# Substitutions in an antibody Fv against an HMA domain-containing protein

The target is an HMA domain-containing protein from unclassified Actinomycetota.

Target sequence: MDAVHIRTHGLEDDECAARVEMSICHLDGVASVIAVKSLDITSVLYFEDRVAPEDLLRAVRDAGFDAEIVRPEALAVAS

Starting Fv, numbered sequentially along its heavy (H:) and light (L:) chains: VH: QVQLVQSGAEVKKPGASVKVSCETSGYTFTDHSISWVRQAPGHGLEWMGWINTNNGDTNYAQKLQGRVTMTTDTSTSTAYMELRSLRSDDTAVYYCARGELFSLLPGYWGQGTLVTVSS VL: DIQMTQSPSSVSASVGDRVTITCRASQGIYGYFAWFQHKPGKAPKLLIYAADELQSGVPSRFSGSGSGTDFTLTISSLQPEDFATYYCQQLEGDPFTFGQGTRLEIK

Predicted structure:
């Protein structure tokens, strides 16, 4: 099981967060999703043999959000 | 109201197995995951593993791999944790906890089950 | 494994004080960070999730902050019922480890 972090522009309120979470939570191989409003990040725990990060990114975009995958180096610098 | 009610305290000998039950109510069982956490006397909390109640996917702490099995019975809305080949350092209070709607974050907890392993 | 190191190990404070507890992760954490309160004889209680989101039913005197490796739980005005041990947890990478705990004692 692995984690991916998706920059999700415009996570302004709980309704936006819930919309993103709903678009991902039922995808096969997704274990957990949290849309973090304070960071504009959607964090997903998934089984890497059943779903790809690109599929998760597409689901965020289909929910109506500009999005890109966050690289681990960017997190370490931002802390 | 969400409730998680665990089975009663158990006393076991080294080498035996224990199966703790976690009966849930007040919500749709398959919409939320179940995690298991234990606390040995004088120690902090230790995560043991997790089960997806909808499809049966599991993820176990590596130190327990091969000794632990987590299962569910959707007809009774009950989760189970079995720990095999018990050792004295498995003496702990065992908790089940329900994840949030979309996440593994344990928002609701059972009352705990004391398992004592002694010769 | 991601190690979670809390400080201080214990703290003694008076009713009305502002108390701050910290948790440092051995590697970066995004949204999978939580704080729990644990009182003797009771189940743990989720206080804060996603580093800064207050769980329903938790008093507003509790707040969380931080990102990356450094996280903070703050109680803005300590109450007698806040006597407990506080734990951080990460769910970023398995095993989903807890910090060692911070025991809060009321003077």

All structures and binding outcomes here are computed estimates, and none has been measured.

## 1. L:Y32M

In CDR-L1, L:Y32 hydrogen-bonds to the backbone of target S32, V33 and S43 and lies against I34 and L45 (unprefixed residues are the target's). With methionine here, predicted binding rises, and the mutant becomes the working design.

L:M32 gives up the hydrogen bonds and rests on S43, V44 and L45. A flexible, nonpolar chain may fit this strand more easily than a rigid ring.

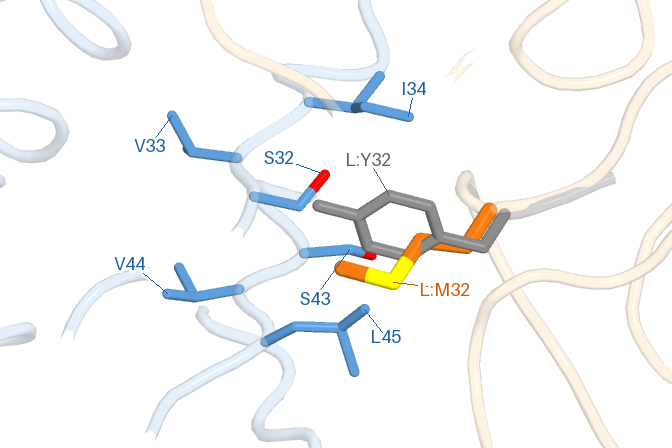
L:Y32M near S32, S43, V44 and L45, with the old side chain gray, the new one orange and target residues blue. Each close-up shows one of several predicted models, with close polar atoms joined by dashes; a bond that most other predictions lack is treated as absent in the text.

## 2. H:T53P, H:F102N and L:Y30F

H:T53 has no steady target contact. In CDR-H3, H:F102 covers E21, M22 and C25, while L:Y30 meets H5, I41 and L75. Together the substitutions are computed to benefit binding, and all three are kept.

H:P53 stays off the target. H:N102 loses M22 but preserves a backbone hydrogen bond with V33, and L:F30 adds V70. Asparagine may suit the acidic E21, and phenylalanine the nonpolar patch, but their contributions cannot be separated.

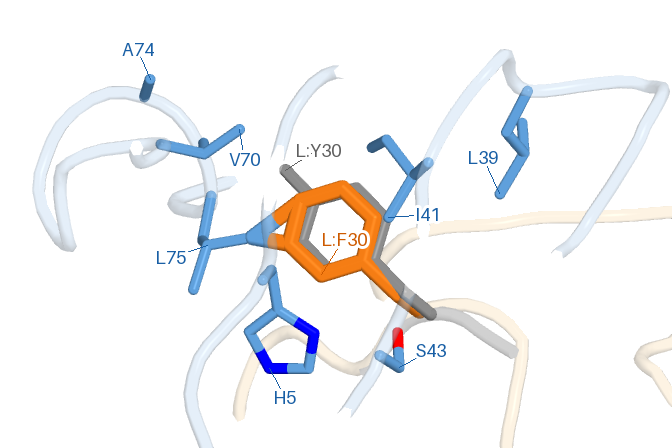
L:Y30F near H5, I41, V70 and L75.

## 3. H:L104F and L:D52Y

H:L104 rests on S32 and hydrogen-bonds to it through its backbone; L:D52 hydrogen-bonds to S38. The modeled complex suggests that the pair greatly loosens binding, so neither is retained.

H:F104 spreads over A31, S32 and L45, and L:Y52 meets L39. Both hydrogen bonds disappear, and the added packing apparently fails to compensate.

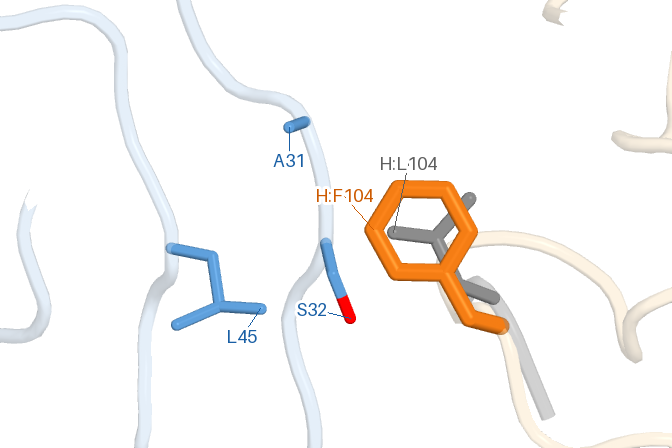
H:L104F near A31, S32 and L45.

## 4. L:F33L

L:F33 makes no steady contact with the target. If it became leucine, binding would probably be little affected, and the working design stands.

L:L33 also stays off the target. Neighboring L:M32 loses S32, V44 and L45, which suggests that these particular contacts are dispensable.

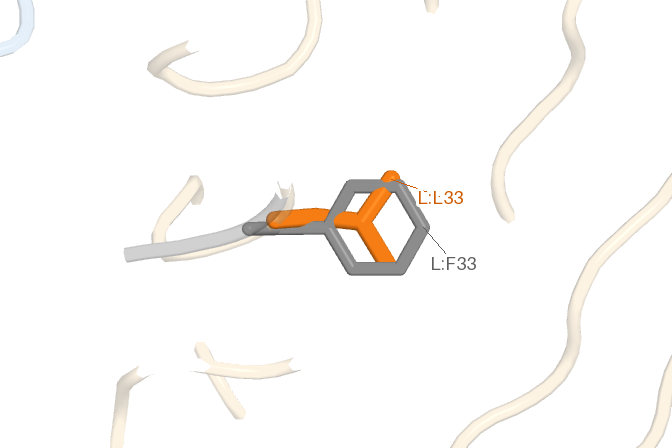
L:F33L, with no target residue close enough to draw.

## 5. L:D52F

Phenylalanine replaces the CDR-L2 aspartate that hydrogen-bonds to S38. This substitution is predicted to be neutral for binding and is not adopted.

L:F52 leans on L39, while L:E53 trades its salt bridge with K37 for a hydrogen bond to S38. Gains and losses may cancel. Tolerance of a ring here points to H:L104F as the likelier liability in mutant 3.

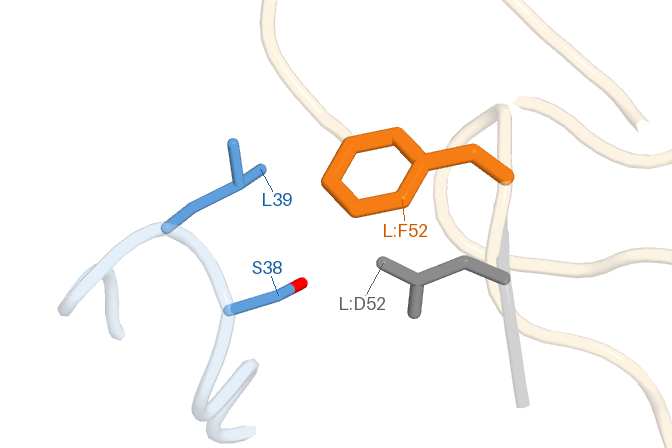
L:D52F near S38 and L39.

## 6. H:N102G and L:L91P

H:N102 lies against E21 and C25, whereas L:L91 only grazes L45. There is reason to expect weaker binding from this pair, and it is set aside.

H:G102 keeps the backbone bond with V33 but has no side chain to cover the target helix. L:P91 remains marginal, and H:W50 loses M1. Lost packing or altered loop geometry could be responsible.

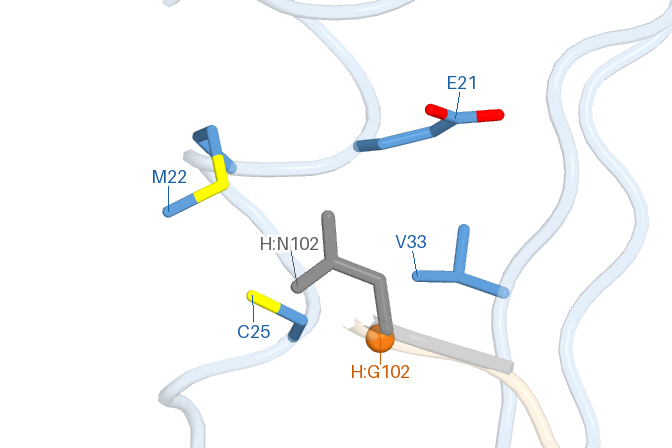
H:N102G near E21, C25 and V33.

## 7. H:N102L and H:L104Y

These CDR-H3 positions contact E21, C25 and V33 (H:N102) and S32 (H:L104). Predicted binding falls steeply, leaving the working design unchanged.

H:L102 adds packing on V33 and a backbone bond to S32. H:Y104 loses its own bond to S32 and gains one to the A31 backbone, while H:L105 leaves I34. As in mutant 3, a ring at H:104 may displace the loop despite making new contacts.

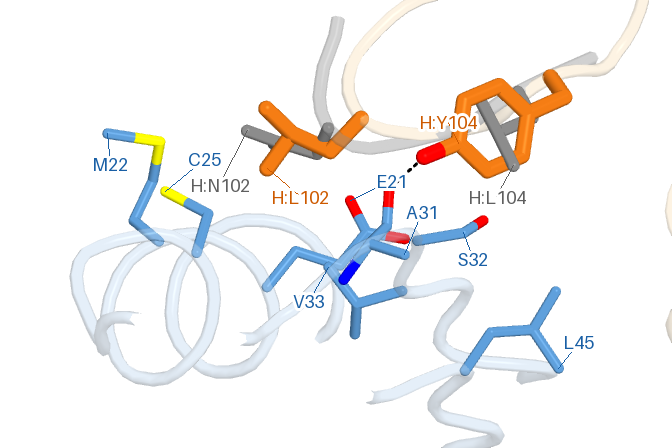
H:N102L and H:L104Y near E21, C25, A31, S32 and V33.

## 8. L:I29V and L:G31H

L:I29 has no steady contact, and L:G31 only skims I34, V36, L39 and S43. In the model, the pair is beneficial for binding, and both substitutions join the working design.

L:H31 settles against L39 and I41, plausibly filling space that glycine leaves empty. Nearby, L:M32 gains H5 and L:F30 releases I41. L:V29 stays off the target, though an indirect contribution is possible.

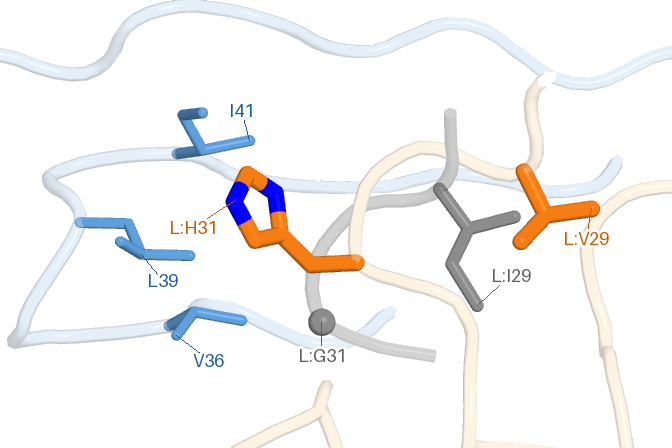
L:G31H and L:I29V near V36, L39 and I41.

## 9. H:S103H

The small H:S103 sits against I34. The modeled complex suggests that histidine loosens binding, so serine stays.

H:H103 still meets I34, but H:N102 loses the hydrogen bond to E21 that it makes in the working design. The larger side chain probably nudges its neighbor out of position.

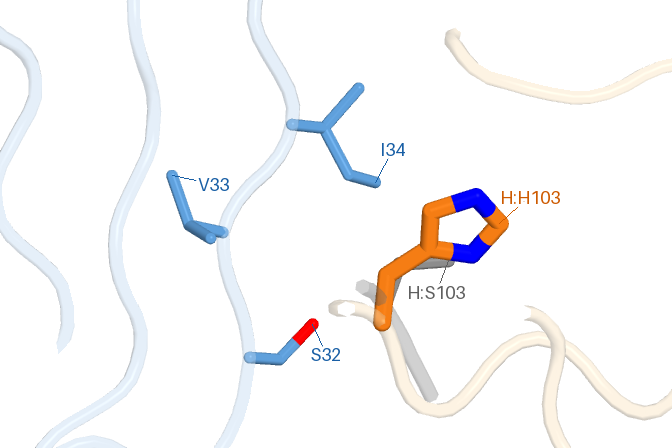
H:S103H near S32, V33 and I34.

## 10. H:D57E and H:L104G

In CDR-H2, H:D57 touches F47 and forms a salt bridge with R50; H:L104 holds S32. With both substitutions, binding would probably be severely compromised, and they are discarded.

H:E57 preserves both interactions. H:G104, however, scarcely reaches S32 and loses the hydrogen bond, and H:N102 leaves C25. Removing the leucine is the likelier cause, although it is not tested alone.

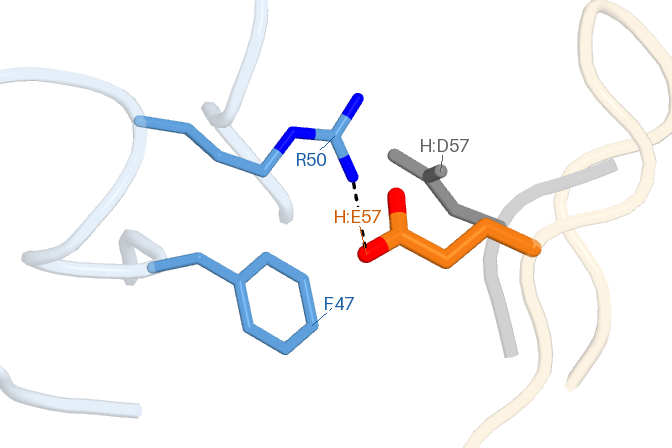
H:D57E near F47 and R50.

## 11. H:E100L

H:E100 lies in CDR-H3 without steady target contact. Leucine is predicted to be neutral for binding and is not carried forward.

H:L100 likewise makes no steady contact, and H:D57 slips off F47. The charge at H:100 seems to matter little to recognition.

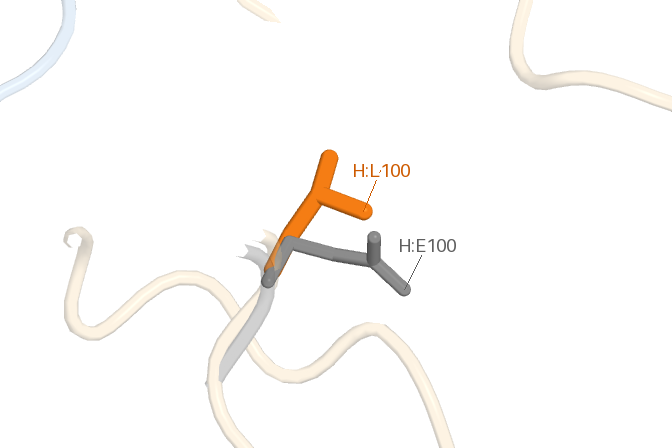
H:E100L, with no target residue close enough to draw.

## 12. H:L101I and H:S103L

H:L101 brushes E21, and H:S103 rests on I34. There is reason to expect that the pair weakens binding, so the working design is retained.

H:I101 loses contact, while H:L103 keeps I34. The hydrogen bonds from H:N102 to E21 and from H:L104 to S32 vanish, although H:N102 gains one to S32. Echoing mutant 9, bulk at H:103 appears to disturb the loop even when it is nonpolar.

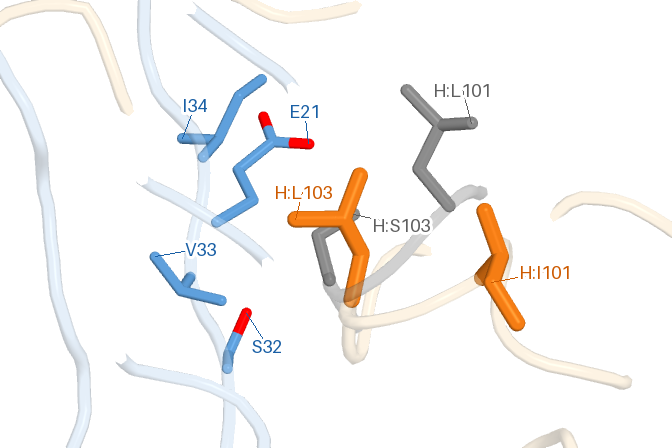
H:S103L and H:L101I near E21, S32, V33 and I34.

## 13. L:F30W and L:L91M

L:F30 now lies against H5 and P72, and L:L91 is at the fringe of L45. Predicted binding stays about level, and neither substitution is adopted.

L:W30 keeps H5 and exchanges P72 for V70 and L75; L:M91 remains peripheral. This patch seems to accommodate a larger ring without rewarding it.

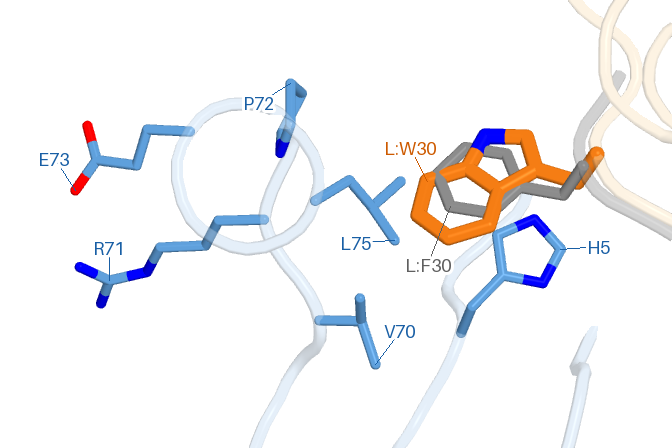
L:F30W near H5, V70, P72 and L75.

## 14. H:N102L and L:H31I

H:N102 hydrogen-bonds to E21 and touches C25, while L:H31 covers L39 and I41. The pair is computed to harm binding and is dropped.

H:L102 contacts E21, M22, C25 and V33 but cannot make the side-chain hydrogen bond. L:I31 shifts from I41 to V36. Either loss could outweigh the added nonpolar contact.

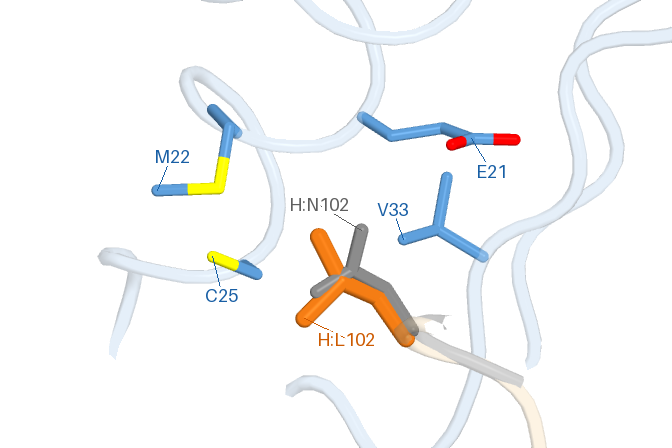
H:N102L near E21, M22, C25 and V33.

## 15. H:N59V, L:F30Y and L:H31F

H:N59 grazes M1, L:F30 meets H5 and P72, and L:H31 meets L39 and I41. The modeled complex suggests looser binding, so none of the substitutions is kept.

H:V59 gains M1 and F47, and L:Y30 contacts H5, I41 and L75. L:F31 holds only L39. As in mutant 14, position L:31 loses I41, but the contacts do not settle the cause.

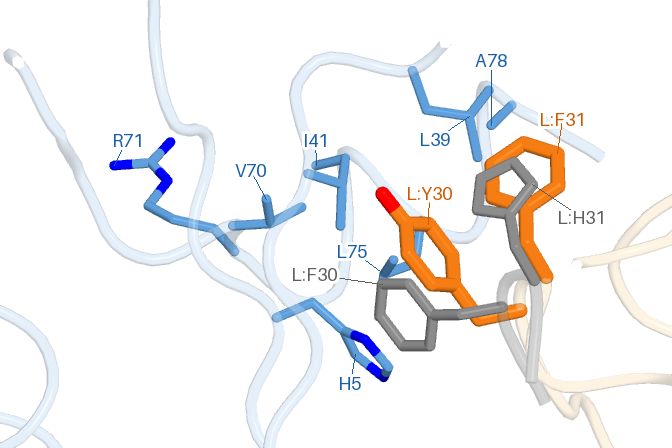
L:F30Y and L:H31F near H5, L39, I41 and L75.

## The resulting design

The best design is mutant 8, carrying H:T53P, H:F102N, L:I29V, L:Y30F, L:G31H and L:Y32M. Its interface is modeled with confidence, and its predicted binding is far better than that of the starting Fv.

Final sequence: VH: QVQLVQSGAEVKKPGASVKVSCETSGYTFTDHSISWVRQAPGHGLEWMGWINPNNGDTNYAQKLQGRVTMTTDTSTSTAYMELRSLRSDDTAVYYCARGELNSLLPGYWGQGTLVTVSS VL: DIQMTQSPSSVSASVGDRVTITCRASQGVFHMFAWFQHKPGKAPKLLIYAADELQSGVPSRFSGSGSGTDFTLTISSLQPEDFATYYCQQLEGDPFTFGQGTRLEIK

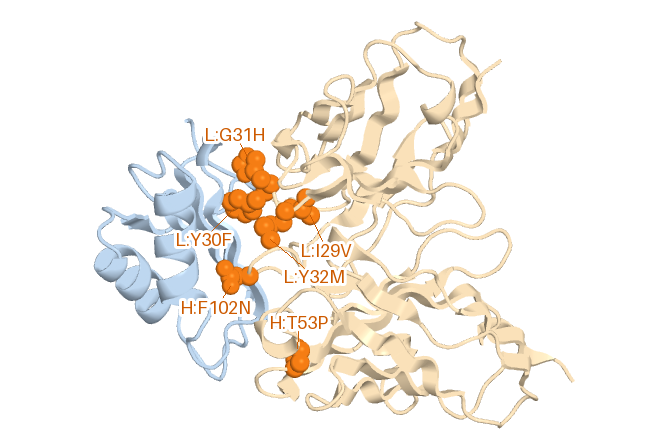
The whole final complex, with the target pale blue, the binder pale orange and side chains that differ from the start as orange spheres.

## What this target wants from a binder

The predictions favor a CDR-H3 that preserves its hydrogen bonds: asparagine at H:102 to engage E21 and the V33 backbone, a small serine at H:103 against I34, and leucine at H:104 on S32. In CDR-L1 they favor an aromatic ring at L:30 near H5, histidine at L:31 across L39 and I41, and methionine over tyrosine at L:32, beside S43.

Supporting contacts persist in the final model: H:W50 on A31 and F47, acidic H:D57 paired with R50, L:E92 bonded to H5, and L:F96 on M1. Positions H:100, L:33 and L:52 tolerate the single substitutions tried, without predicted gain.

The predictions argue against bulk at H:103, rings or glycine at H:104, leucine or glycine at H:102, and purely nonpolar replacements at L:31. Of these, only H:S103H is tested alone. Across these mutants, extra nonpolar contact is not predicted to pay when it comes with disrupted hydrogen bonding in CDR-H3.